# Designing a nanobody against 3-hydroxybutyryl-CoA dehydratase

The target is a bacterial 3-hydroxybutyryl-CoA dehydratase.

Target sequence: MLVGCLVPGVTKKITREKINKYAQASGDFNPLHIDEEFARKTVFKGTIAHGLLSAAYISEMMSNWLGESWLEGGELEVSFLHPVRSGDTITAGGKVIDISQNGSAEKIICEVYCQNQEGDLVIKGLCSCKINKYSKGV

Starting nanobody, numbered sequentially along the chain: QVQLQESGGGLVQPGGSLRLSCAASGSISSSTVMGWYRQAPGKQRELVAAITAGGSTNYADSVKGRFTISRDNAKNTVYLQMNSLKPEDTAVYYCTAYDYFPDRLYWGQGTQVTVSS

Structure prediction before any mutation:
Amino acid sequence: MLVGCLVPGVTKKITREKINKYAQASGDFNPLHIDEEFARKTVFKGTIAHGLLSAAYISEMMSNWLGESWLEGGELEVSFLHPVRSGDTITAGGKVIDISQNGSAEKIICEVYCQNQEGDLVIKGLCSCKINKYSKGV
Amino acid sequence: QVQLQESGGGLVQPGGSLRLSCAASGSISSSTVMGWYRQAPGKQRELVAAITAGGSTNYADSVKGRFTISRDNAKNTVYLQMNSLKPEDTAVYYCTAYDYFPDRLYWGQGTQVTVSS
């Protein structure tokens, strides 16, 4: 693994069904995401997806790539830059920007992002993960 | 806790200008959508303008070309430059903010704008 390596991306269509399922799974029933009448009166003029639903695709991308190492010690720090709505297509991506050693473990740092179908940056941020050979065997 | 502090309201003659400011304080992230609503006496609250953390803007048709929204992300502050003011712009102007985490909408207390000769 080298600095500059691209993370294998993930692309998802955002649907009303996915947003509603995320509300159920997360317990976040803020009417901004599920009540069109309420949301129409907000600055968004309609419902938007939960920010954390979109961030979950970055976590999915990292889990697909790094497996249990991501699940055991992955960290994610992101900024939300653009709303996501039902009907949008979101692509998560990333690039390795730093690799450091601490004994037998490596710590990687990646730039990560989500973009919509128009190329708007929806999320940007950093993530980190420690890779330890013993963690993969358990 | 998050607090929104508006300033810059006042009395102005038709054709004049005002600049509203709203600073967000407390546990609010830089990942916000900020904006302005207004409410005239006897009317429903209406959206005036909004701006995302990424800089995308949205305006009510009644203010396009006259009002400009901007923000300073480092200060969590949103501004509304109001030019060519009309008596119809008279209202209480409310700052609003949406913070994606913890997924909350916030409202300010409002500032009065009065446009009259």
């Amino acid at each position: 693994m080298l600095v500059g390596c691209l993370v294998p991306g993930v692309t998802k269509k955002i649907t009303r069904e996915k947003i509603n399922k995320y509300a159920q799974a997360s317990g976040d029933f803020n009417p901004l995401h599920i009540d069109e009448e309420f949301a129409r009166k907000t600055v968004f003029k309609g419902t938007i997806a939960h920010g954390l639903l979109s961030a979950a695709y970055i976590s999915e991308m990292m889990s697909n790539w790094l497996g249990e190492s991501w699940l055991e010690g992955g960290e994610l720090e992101v900024s939300f830059l653009h709303p996501v709505r039902s009907g949008d297509t979101i692509t998560a991506g990333g690039k390795v920007i730093d690799i450091s050693q601490n004994g037998s473990a490596e710590k990687i740092i990646c730039e990560v992002y989500c973009q919509n179908q128009e190329g708007d940056l929806v999320i940007k941020g950093l993530c980190s993960c420690k890779i330890n050979k013993y963690s993969k065997g358990v | 806790q998050v607090q929104l502090q508006e300033s810059g309201g006042g009395l102005v003659q038709p054709g004049g200008s005002l600049r509203l400011s709203c600073a967000a304080s407390g546990s609010i992230s830089s990942s916000t959508v900020m904006g302005w609503y207004r409410q005239a006496p006897g009317k429903q609250r209406e959206l005036v303008a909004a701006i995302t953390a990424g800089g995308s803007t949205n305006y009510a048709d009644s203010v396009k070309g006259r009002f400009t929204i901007s923000r300073d992300n480092a200060k969590n502050t949103v501004y509304l430059q109001m030019n060519s003011l009309k008596p119809e712009d008279t209202a209480v102007y409310y700052c609003t903010a949406y913070d994606y985490f913890p997924d909350r909408l916030y409202w300010g207390q409002g500032t009065q704008v009065t446009v009259s000769s």

All structures and outcomes here come from computational prediction, and real binding may differ.

## CDR3 and CDR2

In the starting design, our first reference, the binder's F101 in CDR3 rests against the target's L52. What happens with the mutation F to L at position 101?

Result: Predicted affinity rises, and this variant becomes the reference. L101 keeps the contact with L52 and also reaches the target's F80. A smaller, more flexible side chain may fit this spot more easily than a rigid ring.

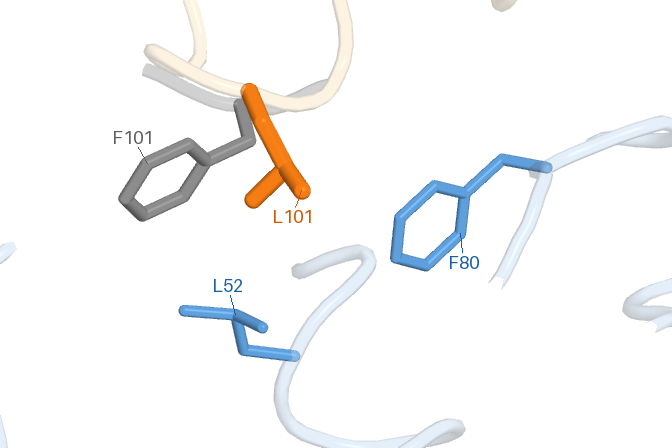
F to L at position 101 beside target L52 and F80, with the old side chain in gray, the new one in orange and target residues in blue. Here and below, any dashes link polar atoms that lie close in one sampled model; some don't hold up in repeat predictions, and the text doesn't count them.

The binder's Y98, also in CDR3, lies against the target's hydrophobic L32, F44 and I48. How does the design respond to Y to V at position 98?

Result: Predicted affinity falls sharply, and the model can no longer place the binder reliably. Valine is hydrophobic but much shorter than tyrosine, so it probably cannot span this patch. Y98 stays.

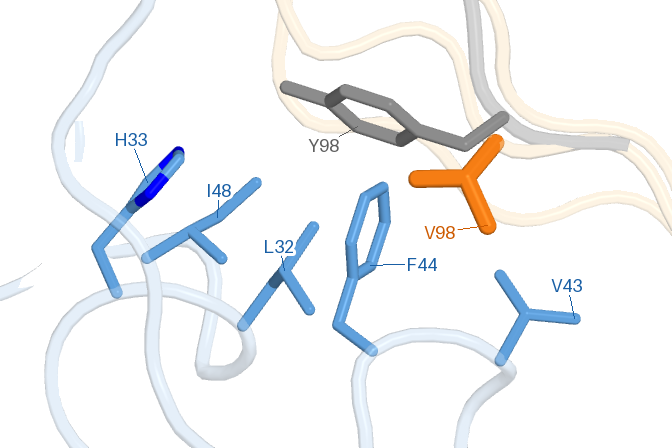
Y to V at position 98, overlaid on the reference pose, with target L32, H33, V43, F44 and I48.

The binder's G54 in CDR2 only grazes the target's L81. What if G to S at position 54 is combined with Y to P at position 98, replacing the ring that meets L32, F44 and I48?

Result: There is a large fall in predicted affinity, with no dependable binding pose, so neither mutation is kept. Proline lacks tyrosine's reach and constrains the backbone. Losing the ring could be explanation enough, as with valine, but the serine's share cannot be separated out.

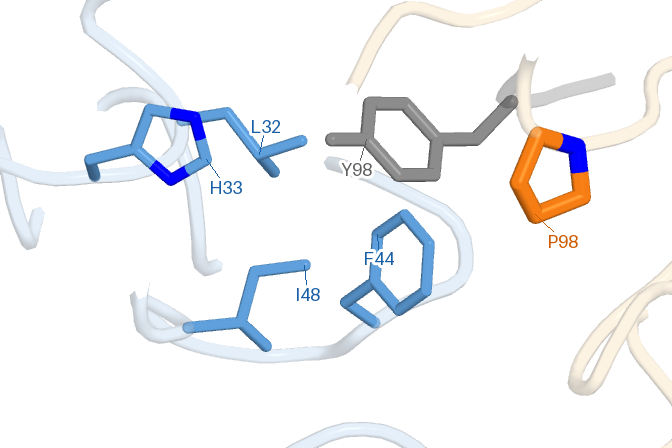
Y to P at position 98, with target L32, H33, F44 and I48.

The binder's D103 in CDR3 sits against the target's N30 and H33, hydrogen bonding to H33 and, through its own backbone, to N30. It also lies near the like charge of the target's D28. What follows from D to A at position 103, together with G to R at position 54, at the edge of L81?

Result: Predicted affinity falls steeply and the pose becomes uncertain. Alanine removes any repulsion from D28, but it also gives up the side chain's hydrogen bonding. The bulky arginine may do harm of its own, so either mutation could be responsible. The reference is unchanged.

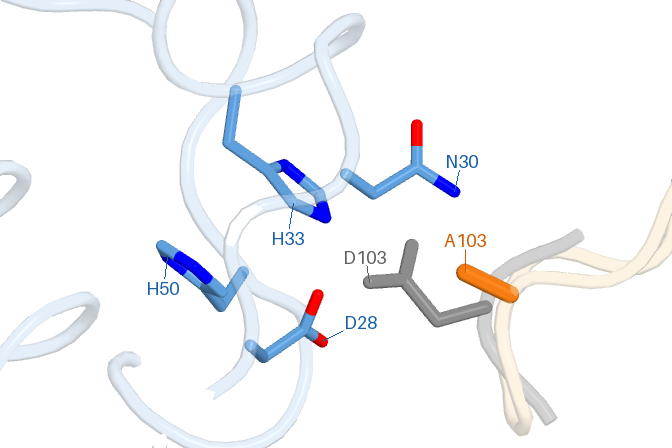
D to A at position 103, with target D28, N30, H33 and H50.

## CDR1 and the target strand

The binder's S31 touches F80, on a target strand, and hydrogen bonds to its backbone. What does S to A at position 31 do?

Result: The variant is set aside because predicted affinity falls. A31 makes no lasting contact with the target. Its neighbor T32 takes over the bond to the F80 backbone and touches F80 and H82, while the binder's A50 loses the target's V43. Removing the hydroxyl seems to shift the binder into a less favorable fit.

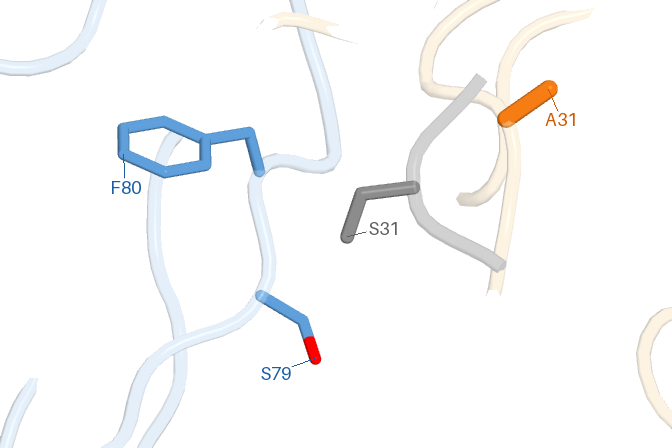
S to A at position 31, with target S79 and F80.

Asparagine is polar like serine, but larger. With S31 bonded to the F80 backbone in the reference, how does S to N at position 31 compare?

Result: Again, predicted affinity falls. N31 lies against the target's S79 and F80, but its hydrogen bond goes to S79. Both substitutions suggest that a small hydroxyl side chain is well placed to meet the F80 backbone, and S31 remains.

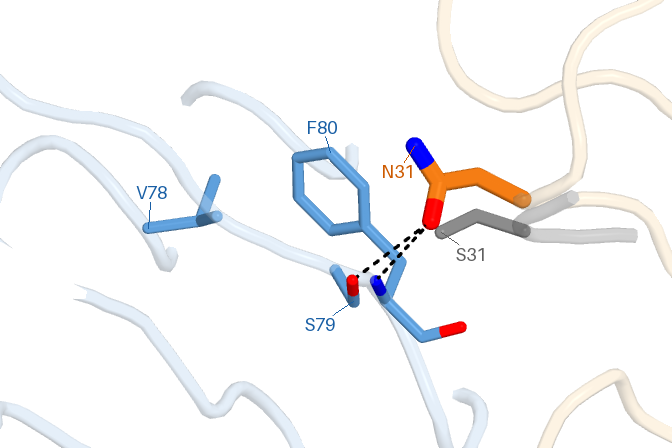
S to N at position 31, with target V78, S79 and F80.

## Around the target's F44 loop

The binder's L105 in CDR3 makes only glancing contact with the target's F38 and T42. What is the effect of L to F at position 105?

Result: Predicted affinity rises substantially, making this the new reference. F105 settles against the target's L32, T42 and F44, so the broader ring probably covers surface that leucine left open.

Other contacts adjust too. The binder's N58 gains a hydrogen bond to the V43 backbone, and the backbone of its Y59 gains one to the target's K45. Meanwhile, the binder's Y37 loses its bond to the T42 backbone, and Y98 loses contact with I48.

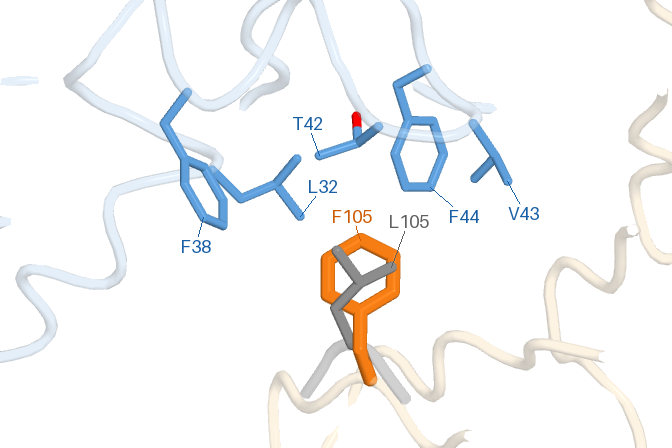
L to F at position 105, with target L32, F38, T42, V43 and F44.

The binder's V33 in CDR1 touches the target's V43 and F44. Its N58 in CDR2 bonds to the V43 backbone and rests against K45. What happens when V to D at position 33 is paired with N to D at position 58?

Result: The pair brings a rise in predicted affinity, and both mutations enter the reference. D33 touches F44 but not V43. D58 forms a salt bridge with K45 in place of its earlier contacts, and the Y59 bond to K45 disappears. Pairing opposite charges is a plausible benefit, although this variant cannot divide the credit between the mutations.

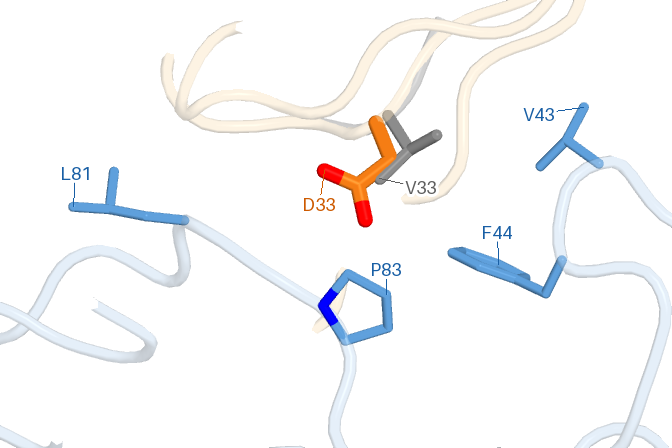
V to D at position 33, with target V43, F44, L81 and P83.

## Across the CDR3 surface

The binder's L101 contacts the target's L52 and F80. What comes of making it polar, with L to Q at position 101?

Result: Predicted affinity holds about level, and the reference keeps leucine. Q101 still touches L52 but no longer F80. The F80 contact therefore seems dispensable, and leucine's earlier advantage over phenylalanine may owe more to size or flexibility.

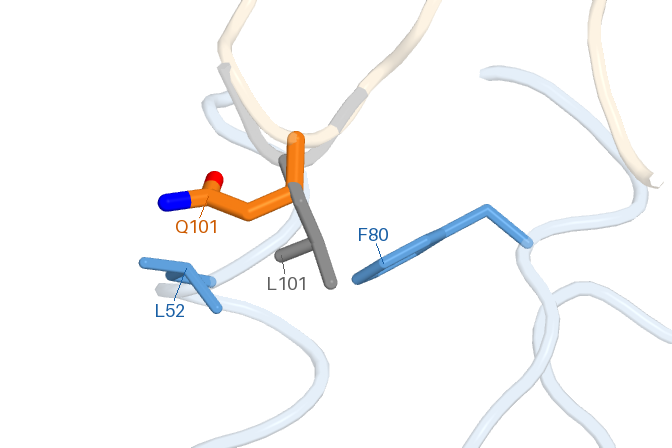
L to Q at position 101, with target L52 and F80.

In the current reference, the binder's D103 hydrogen bonds to the target's N30 and H33, keeps its backbone bond to N30, and remains close to D28. How does D to T at position 103 fare on its own?

Result: Predicted affinity falls a long way, and no reliable pose emerges. Threonine is neutral and can hydrogen bond, but its hydroxyl probably cannot reproduce the carboxylate's arrangement. D103 stays, apparently worth more than any cost of sitting near D28.

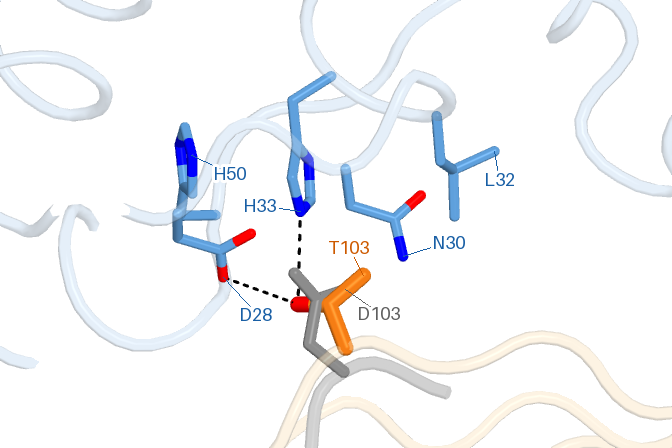
D to T at position 103, with target D28, N30, L32, H33 and H50.

The ring of the binder's F105 lies on the target's L32, T42 and F44. What does F to E at position 105 change?

Result: Predicted affinity falls, so F105 is retained. E105 has no persistent contact with the target. A charged side chain likely prefers water to this largely nonpolar surface, which fits the ring's earlier advantage over leucine.

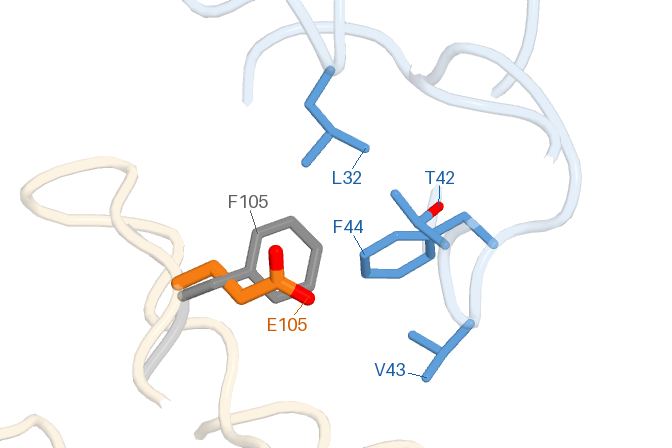
F to E at position 105, with target L32, T42, V43 and F44.

Glutamine offers a longer, neutral side chain with an amide for hydrogen bonding. What does D to Q at position 103 do where the binder's aspartate meets the target's N30 and H33?

Result: The fall in predicted affinity is large, and the binder's placement is uncertain. As with threonine, polarity is not enough. The site may need aspartate's length, its charge or both, and the reference stands.

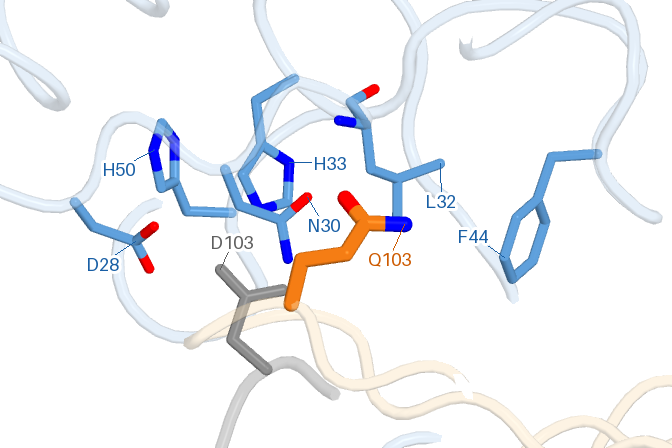
D to Q at position 103, overlaid on the reference pose, with target D28, N30, L32, H33, F44 and H50.

## CDR1 and CDR3

The binder's S31 bonds to the target's F80 backbone, and its D103 to N30 and H33. What is the outcome of S to N at position 31 with D to E at position 103, which keeps the charge on a longer side chain?

Result: Predicted affinity falls heavily, leaving no trustworthy pose, and both mutations are dropped. In an earlier reference, N31 alone was unfavorable but still gave a defined complex. That suggests glutamate adds to the loss, perhaps by overshooting aspartate's partners, though it is not tested alone.

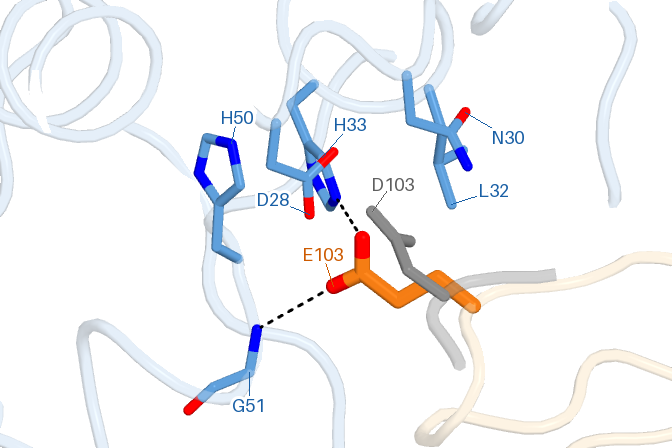
D to E at position 103, with target D28, N30, L32, H33, H50 and G51.

The binder's D33 touches the target's F44. What happens with D to V at position 33, which restores the starting residue while leaving D58 in place?

Result: Predicted affinity falls, even though V33 touches V43 as well as F44. Aspartate at 33 thus makes its own contribution in this design and is kept. The contacts do not explain why.

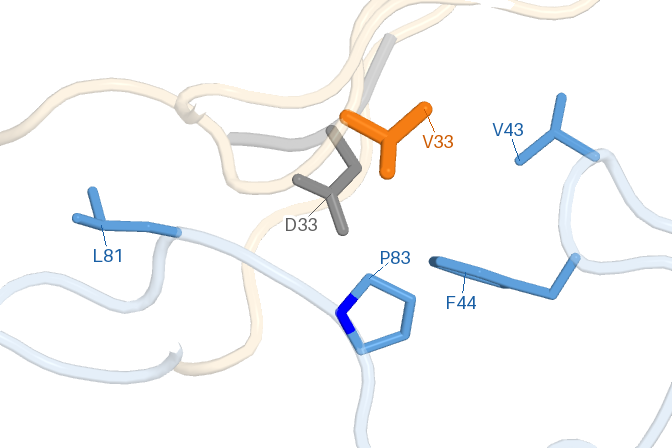
D to V at position 33, with target V43, F44, L81 and P83.

The binder's Y100 in CDR3 leans on the target's F80, while D103 bonds to N30 and H33. How does the design take Y to K at position 100 together with D to S at position 103?

Result: A steep fall in predicted affinity comes with an unresolved pose, and the reference is unchanged. Serine lacks the carboxylate, and lysine replaces an aromatic ring with a charged chain. Given the other results at 103, serine could account for the loss, so this says little about Y100 itself.

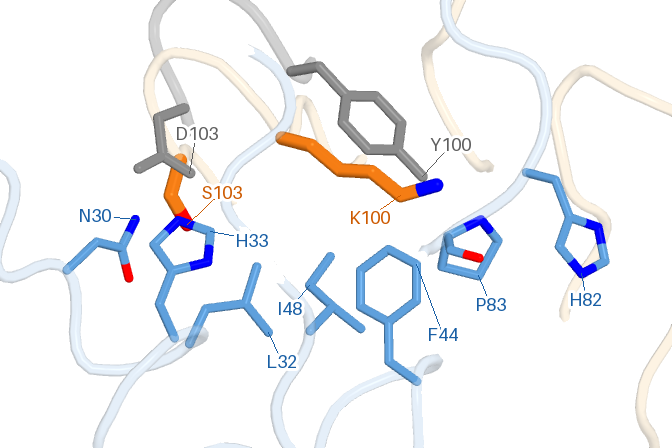
Y to K at position 100 and D to S at position 103, overlaid on the reference pose, with target N30, L32, H33, F44, I48, H82 and P83.

## The whole interface

The best design carries V to D at position 33, N to D at position 58, F to L at position 101 and L to F at position 105. Its predicted affinity is far higher than that of the start, and its interface is modelled with confidence.

Final sequence: QVQLQESGGGLVQPGGSLRLSCAASGSISSSTDMGWYRQAPGKQRELVAAITAGGSTDYADSVKGRFTISRDNAKNTVYLQMNSLKPEDTAVYYCTAYDYLPDRFYWGQGTQVTVSS

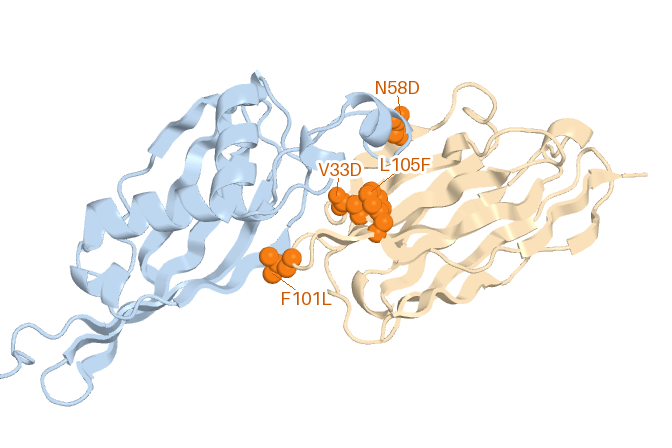
The final complex, with the target in pale blue, the binder in pale orange and the side chains that differ from the start as orange spheres.

The predictions favor a binder that covers the target's L32 and F44 with aromatic rings, Y98 and F105, and presents the short carboxylate of D103 to N30 and H33. They also favor serine at 31 against the F80 backbone, and aspartate at 33 beside F44. D58 pairs with the target's K45, although its separate benefit is not established. At 101, next to L52, leucine and glutamine do about equally well.

In the model, the binder's Y37, L47 and A50 support the target loop around V43, its T52, A53 and G54 meet L81, and its Y100 rests on F80. None of these is tested alone.

The predictions argue against shortening the side chain at 98, putting glutamate at 105, or exchanging S31 for alanine or asparagine. They most consistently disfavor replacing D103, despite the like charge nearby.